The target is an anti-sigma factor antagonist from Streptomyces.

Target sequence: MDASDHDSEGGLSVLGVQFHRPNAYILTVRGVTGPGSSDVLDHAFTRATAVAQPVIVDLGALEFGDATLLGHLLGAYQSHRAVLVGPLSASFSRRLAVTGAASVFTVHATLTQALNGITLPPGADT

Starting nanobody, numbered sequentially along the chain: QVQLVESGGGLVQAGGSLRLSCAASGSISSYRIVGWYRQAPGKQRELVAAIFRKGNLLYADSVKGRFTLSRDNAKNTVYLQMNSLKPEDTAVYYCNVQDSTFYWGQGTQVTVSS

Backbone model:
């Protein structure tokens, strides 16, 4: 890891780290998102998707995620096939389910599992 | 406060086609994501197709190659062309726009018989 970027506003903290073995950009989102989170999230996700590389979004410390966060996750999936790291909070897991987004994402239990998914051959994922 | 009205649902035989329309009461080009979701009885709602403000598209794997989402910003209307329909496509289809919150239409029923 040779670069990081940290953004915070209110109860939200977003850390971005460039990982090199394997190459991946890791966003860690902590706390709560809401209407005031737009600039922090825009900056963090724009940086994460600036380069064509795997993106991992670690949501294990997310307490509450709103529609703005979900929109960014869908965008990162569309452009970079972003995967998530849990465990997801019950409230965010429910949000994914009721909004129909749960079928989109692969959610790994740990960051190590997400990183191993990048280095495994296609079809070996279990 | 946008209102969304879906139309074009109905009963169709497997292999058939339907075109869904979603008319919005206001500009849809300003929303981050506009798209279609579906919910079958006893199932959770699932994303079908979405278009982002920049025009890039996302399709669920189960519909890729069969469904096409398009947008007419001048008419504030989103379309879902559904070809090669299968019984498992049977669901209520909902139009959705997203920014800081979600706005949903009332839904239109699509029933695909074998």
């Amino acid at each position: 890891m040779d670069a990081s970027d940290h953004d915070s506003e209110g109860g939200l903290s977003v850390l971005g780290v460039q990982f090199h073995r394997p190459n991946a950009y890791i966003l860690t989102v902590r706390g709560v998102t809401g209407p005031g989170s737009s600039d922090v999230l825009d900056h963090a996700f724009t940086r994460a998707t600036a380069v064509a590389q795997p993106v991992i979004v670690d949501l294990g410390a997310l307490e509450f995620g709103d529609a703005t966060l979900l929109g960014h996750l869908l965008g990162a999936y569309q452009s970079h096939r972003a995967v998530l790291v849990g465990p997801l909070s019950a409230s965010f897991s429910r949000r994914l389910a009721v909004t129909g987004a749960a079928s989109v994402f692969t959610v790994h239990a740990t960051l190590t599992q997400a990183l191993n998914g990048i280095t495994l051959p296609p079809g070996a994922d279990t | 406060q946008v209102q969304l009205v879906e139309s074009g649902g109905g009963l169709v035989q497997a292999g058939g086609s339907l075109r869904l329309s979603c008319a919005a009461s206001g500009s849809i080009s300003s929303y981050r994501i506009v798209g279609w979701y579906r919910q079958a009885p006893g199932k959770q709602r699932e994303l079908v197709a979405a278009i982002f403000r920049k025009g890039n598209l996302l399709y669920a794997d189960s519909v890729k190659g069969r469904f096409t989402l398009s947008r007419d910003n001048a008419k504030n209307t989103v379309y879902l062309q559904m070809n090669s329909l299968k019984p498992e496509d049977t669901a209520v289809y909902y139009c959705n726009v997203q920014d800081s919150t979600f706005y949903w239409g009332q839904g239109t029923q699509v029933t695909v018989s074998s």

Every structure and every effect on binding here is a model's prediction, presumably a sensible guess, and none has been measured.

What happens if the binder takes L58N/D99Y/S100A? The candidate scores far below the starting design, and no reliable pose emerges. In the starting design, L58 of CDR2 rests against target Y77 and Q78, while D99 and S100 of CDR3 only graze target A67 and T68. Asparagine may be a poor substitute for leucine beside an aromatic ring, but any of the three swaps could be responsible.

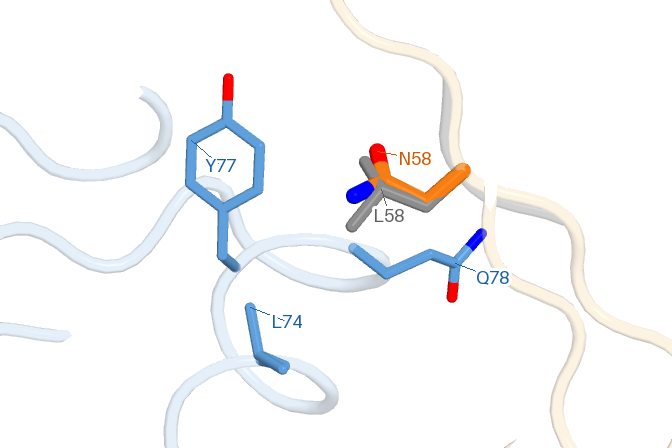
L58N is overlaid on the earlier pose near target L74, Y77 and Q78, with the old side chain gray, the new one orange and target residues blue. These views use one predicted model apiece and draw its polar contacts as dashes; the description keeps to bonds found in a majority of the models.

How does the binder's CDR1 respond to R32P? This swap is expected to hurt badly, and it leaves the pose uncertain. The arginine forms a salt bridge with target D42 and lies against target G71 and H72. Proline has neither the charge nor the reach for that job, and its ring may also constrain the loop.

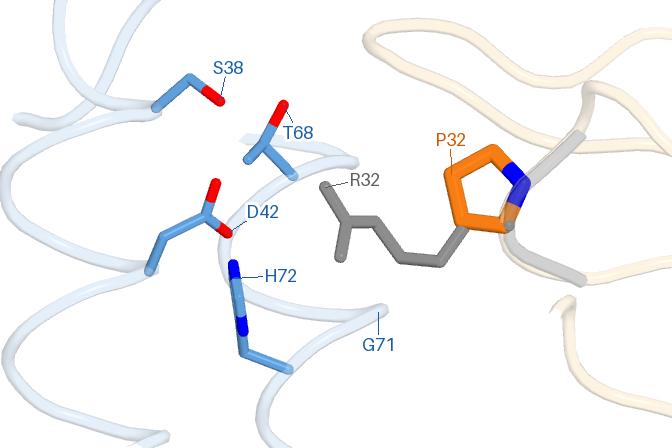
R32P is overlaid on the earlier pose near target D42, G71 and H72.

What about L57M/S100N/T101S? Together they score far below the starting design, with no dependable placement on the target. Binder L57, in CDR2, makes a backbone hydrogen bond to target Q78, which methionine could in principle keep. In CDR3, S100 brushes target A67 and T68, and T101 brushes A67. These contacts do not explain so large a drop.

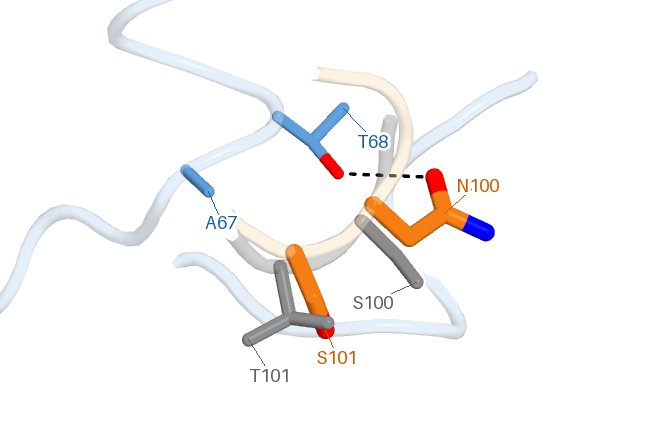
S100N/T101S is shown with target A67 and T68.

Where does N56P/Q98L take the design? It lands far below the start, and the model cannot settle on a complex. Binder N56, in CDR2, both hydrogen-bonds to target Q78 and packs against it, whereas Q98, in CDR3, hardly reaches target L74. Proline removes the amide side chain and restricts the backbone, a plausible cause, though the leucine's share is unknown.

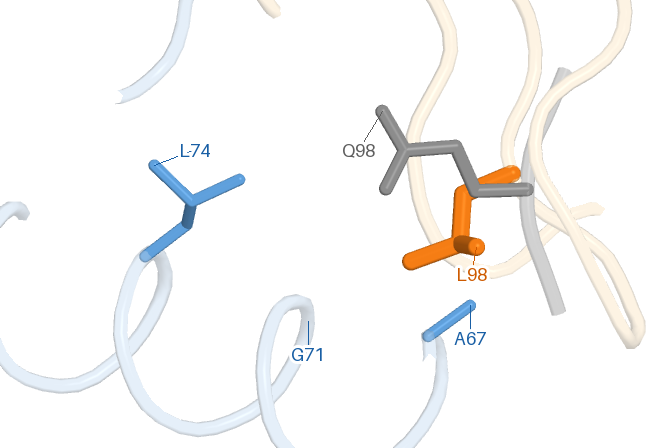
Q98L is shown with target A67, G71 and L74.

What does Q98N/D99A do in CDR3? The pair is expected to help, and this candidate becomes the current lead. Where glutamine only skimmed target L74, asparagine makes a hydrogen bond to the backbone of target A67. Binder position 99 grazes target A67 and T68 both before and after. The amide, now one carbon closer to its own backbone, looks like the useful change, although this candidate alone cannot separate the swaps.

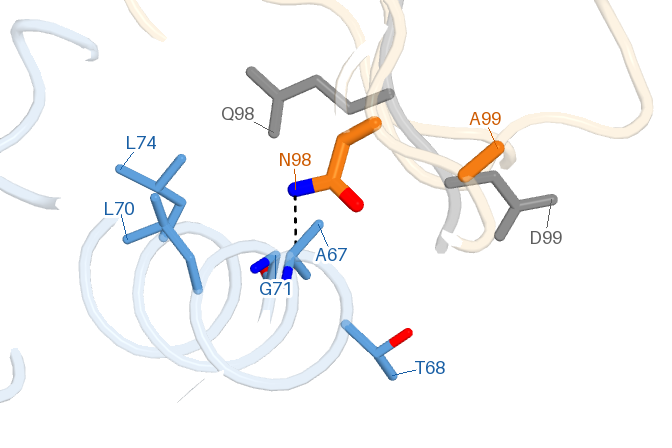
Q98N/D99A is shown with target A67, T68, L70, G71 and L74.

How does the current lead fare with L57S/L58T/F102M? It is expected to suffer greatly, and no trustworthy pose remains. Before the swaps, binder L57 bonds through its backbone to target Q78, L58 covers target Y77 and Q78, and F102 of CDR3 sits on target A67, L70 and T99. Replacing two neighboring leucines with small polar residues may weaken the CDR2 side of the interface, but the methionine cannot be ruled out.

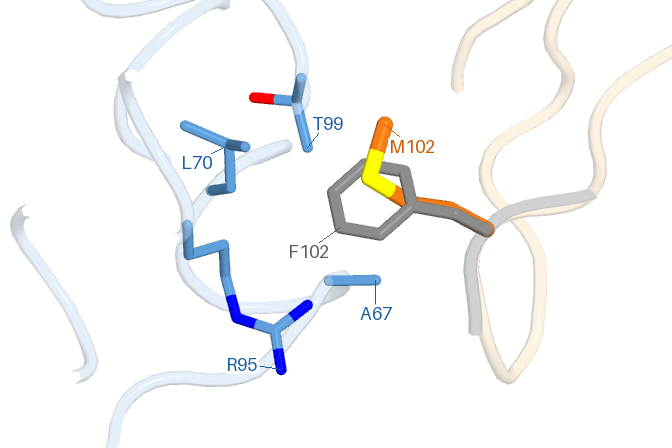
F102M is overlaid on the earlier pose near target A67, L70, R95 and T99.

Suppose A99D returns aspartate to the binder's CDR3: what then? The candidate scores above the current lead and replaces it. Both residues make only glancing contact with target A67 and T68, so the contacts give no reason for the gain. Still, the design now differs from the start by Q98N alone, which lets us credit the earlier improvement to the asparagine.

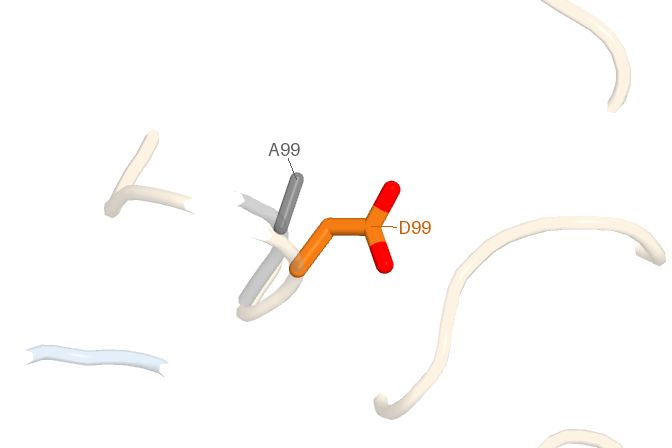
A99D is shown with no target residue close enough to be drawn.

What comes of V34T/R53K/F102D? The trio is expected to help, and all three swaps pass into the current lead. Binder positions 34 in CDR1 and 53 in CDR2 have no lasting contact with the target, before or after. F102 packs against target A67, L70, R95 and T99, while the aspartate scarcely touches them. Binder N98 also loses its packing on A67, and framework L47 loses its backbone-to-backbone hydrogen bond with target G100. A negative charge near R95 might compensate, but no salt bridge appears, and the credit cannot yet be assigned.

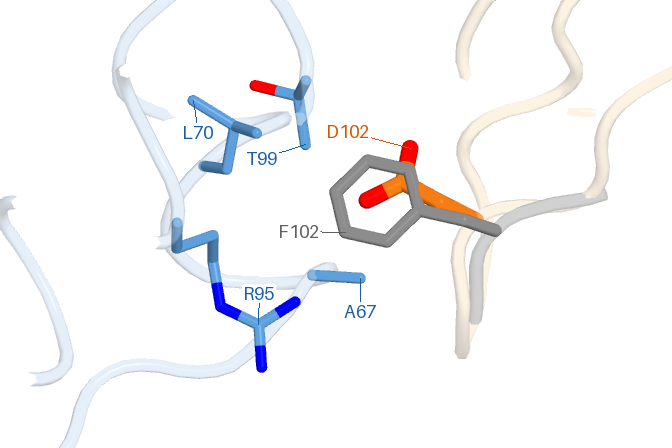
F102D is shown with target A67, L70, R95 and T99.

What does the binder make of N98M? This candidate scores far below the current lead. Methionine packs on target A67 and L70 but gives up the hydrogen bond to the A67 backbone. Binder L47 and D99 gain backbone-to-backbone bonds with target G100 and T68, respectively. Meanwhile, three framework contacts disappear: Y37 with target G100, R45 with target T99, and L47 with target S103. Nonpolar contact seems a poor exchange for the asparagine's bond, and the effects extend well beyond the loop.

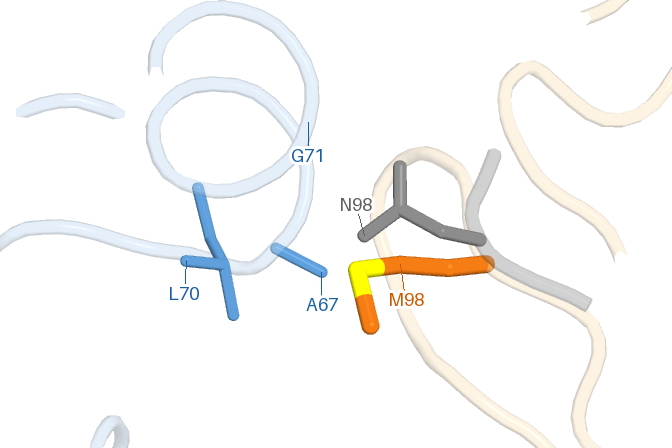
N98M is shown with target A67, L70 and G71.

And if D102F restores the binder's phenylalanine? The swap is expected to hurt. The ring again packs on target A67, L70 and T99, which aspartate only brushes, and binder N98 regains its packing on A67. So there is more contact, yet a poorer prediction. This single swap shows that aspartate is favored at 102 in this background, perhaps because of the positive charge of nearby target R95. Whether V34T or R53K contributes remains open.

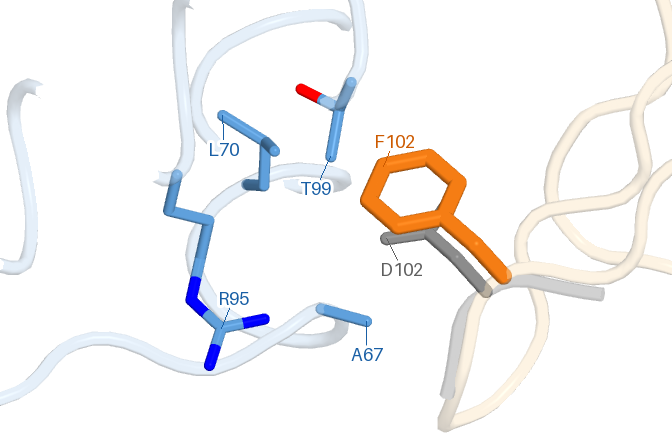
D102F is shown with target A67, L70, R95 and T99.

How does N98Q, the binder's original residue, compare now? Glutamine scores far below asparagine. It loses the hydrogen bond to target A67 and merely skims A67, L70 and L74. Binder L47 trades its bond with target S103 for one with target G100, and binder R45 no longer packs on target T99. Since both side chains end in an amide, length is the likely issue: the shorter one appears to place that group where the target backbone can meet it.

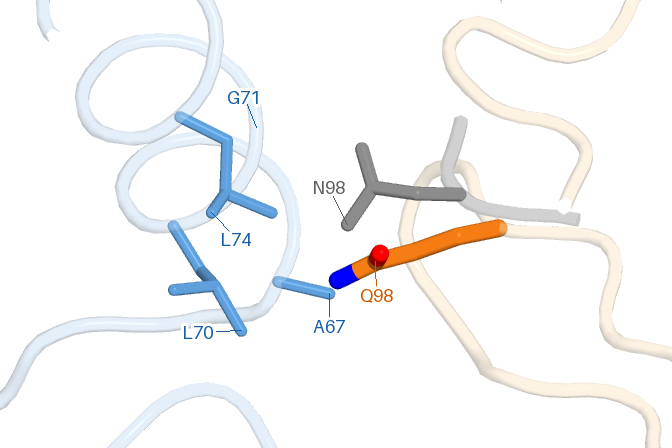
N98Q is shown with target A67, L70, G71 and L74.

What is the effect of D99Q? The candidate scores about level with the current lead, which stays in place. In that lead, binder D99 has a backbone hydrogen bond to target T68, while glutamine only grazes A67 and T68. Binder R32 loses a hydrogen bond to target H72 and picks up packing on T68. Neither the negative charge at 99 nor its bond seems essential.

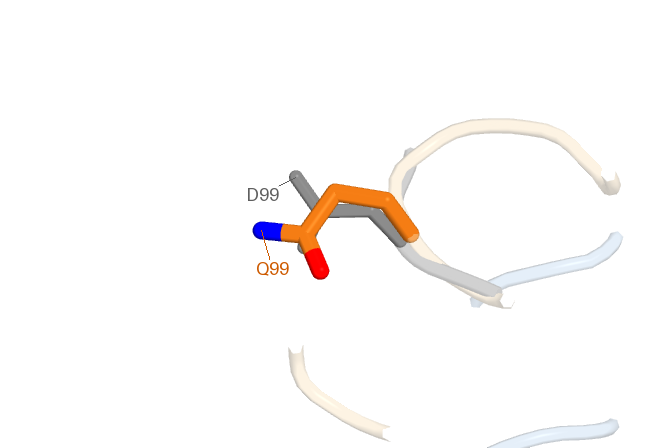
D99Q is shown with no target residue close enough to be drawn.

What about D99Y at the same binder position? Tyrosine is expected to hurt a great deal. In place of the bond to target T68, it packs against target L70, L74 and T99. Binder L47 recovers its bond to target G100, but I33 in CDR1 loses its packing on target G71, Y37 on target G100, and R45 on target T99. The ring probably wedges into this largely nonpolar patch at the expense of the surrounding fit.

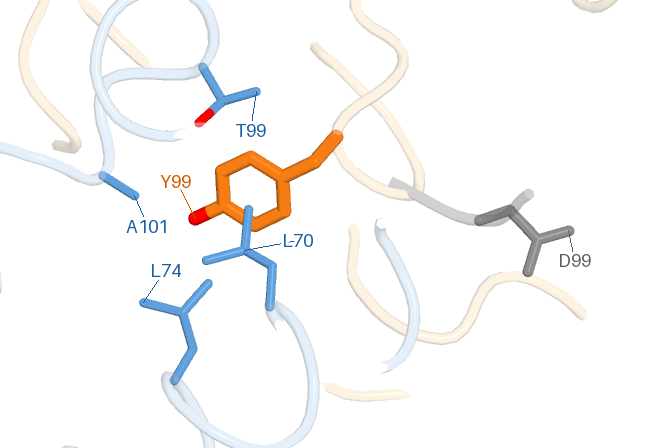
D99Y is shown with the old binder overlaid on the new pose, near target L70, L74, T99 and A101.

How does D99S fare? It is expected to make little difference, and the current lead keeps its aspartate. Serine loses the bond to target T68 and only brushes A67 and T68. Aspartate, glutamine and serine thus perform alike, while alanine scored below aspartate in an earlier background. Binder position 99 seems to prefer a polar side chain that stays at the edge of the interface.

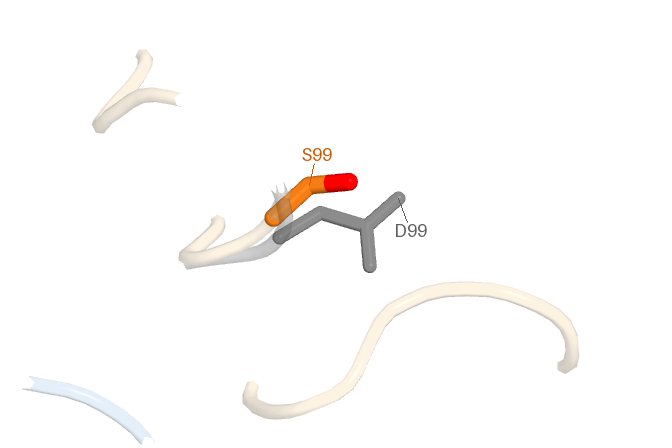
D99S is shown with no target residue close enough to be drawn.

What follows from R32H in the binder? The candidate falls far below the current lead, and its pose shifts. Histidine keeps the packing on target G71 but loses both the salt bridge to D42 and the hydrogen bond to H72. Binder R45, L47 and D99 find new contacts with target V98, G100 and L70, respectively, while I33, Y37 and R45 lose the same packing as with D99Y. Histidine is shorter than arginine and mostly neutral, so, like proline, it probably cannot anchor CDR1 to the target's acid.

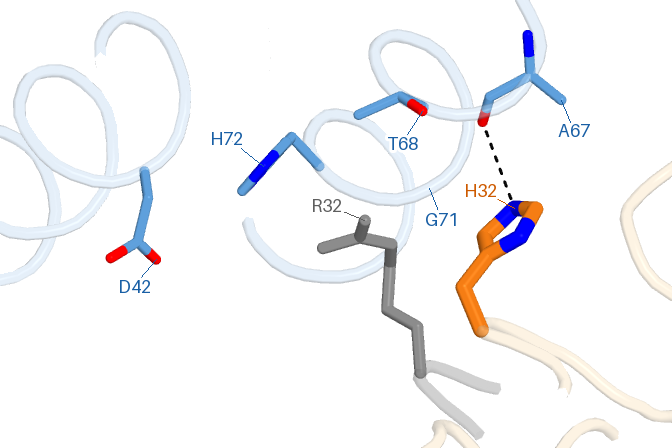
R32H is shown with target D42, G71 and H72.

What happens when R32N/N98M/D99M changes both CDR1 and CDR3? The combination is expected to hurt severely. Binder N32 holds no stable contact where arginine engaged target D42, G71 and H72. M98 only grazes target A67, without the hydrogen bond, and M99 exchanges the bond to target T68 for packing on L70, L74 and T99, much as tyrosine did. Binder T101 gains contact with target V98, but the framework loses the same three contacts as with N98M. That swap is already damaging alone, so the cost of the other two cannot be read here.

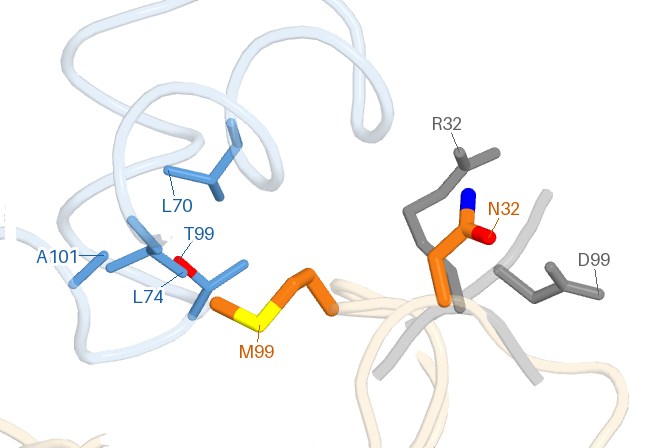
R32N/D99M is shown with the old binder overlaid on the new pose, near target L70, L74, T99 and A101.

Where does I33F/N98Q stand? It scores far below the current lead, with no convincing pose. Binder I33 normally nestles against target G71 and L74, and N98 bonds to the backbone of target A67. Phenylalanine might crowd the helix at G71, but N98Q alone causes a large drop, so that remains a guess.

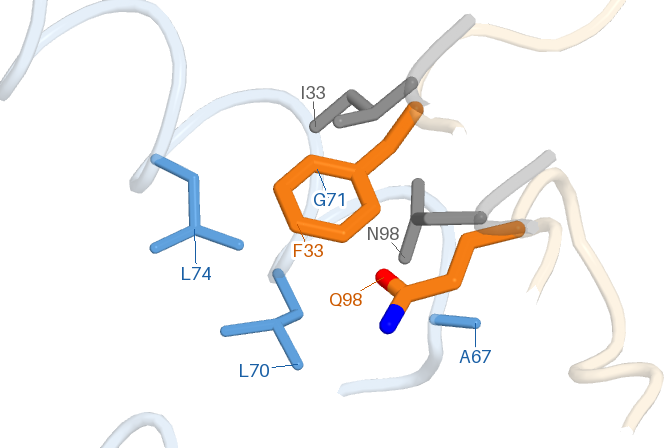
I33F/N98Q is shown with target A67, L70, G71 and L74.

What does L57F/D99Y bring? Its predicted binding is far below that of the current lead. Binder F57 keeps the hydrogen bond to target Q78, as a bond made through the backbone reasonably can. Y99 again trades the bond to target T68 for packing on L70, L74 and T99, and the gains and losses elsewhere match those of D99Y alone. The tyrosine is probably enough to explain the result.

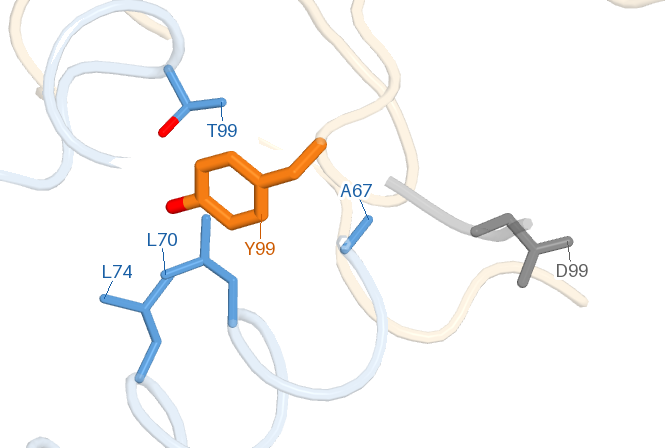
D99Y is shown with the old binder overlaid on the new pose, near target A67, L70, L74 and T99.

The best design overall carries V34T/R53K/Q98N/F102D. It scores far above the start, and its interface is predicted with confidence.

Final sequence: QVQLVESGGGLVQAGGSLRLSCAASGSISSYRITGWYRQAPGKQRELVAAIFKKGNLLYADSVKGRFTLSRDNAKNTVYLQMNSLKPEDTAVYYCNVNDSTDYWGQGTQVTVSS

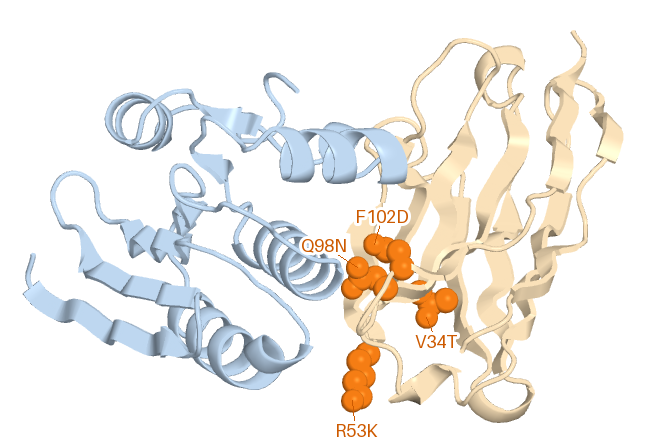
The whole final complex is shown with the target pale blue, the binder pale orange and the side chains that differ from the start as orange spheres.

What, then, does this target want? The predictions favor a long, positive side chain at binder position 32, where arginine reaches target D42 and H72, and a short amide at 98, where asparagine bonds to the backbone of target A67. At binder position 102 they prefer aspartate to phenylalanine, and at 99 a polar residue such as aspartate, serine or glutamine.

The rest of the modelled interface is not tested one position at a time. Binder I33 and F52 supply nonpolar packing around target L74, while N56, the backbone of L57 and the side chain of L58 engage target Q78, with L58 also covering Y77. Framework Y37, R45, L47 and W104 meet the target at T99, G100, S103 and V104.

The predictions argue against proline or histidine at binder position 32, longer side chains at 98, and tyrosine at 99. Above all, they discourage adding bulk to CDR3 just to touch more of the patch around target L70: every single swap that adds packing there from CDR3 scores below the design it came from.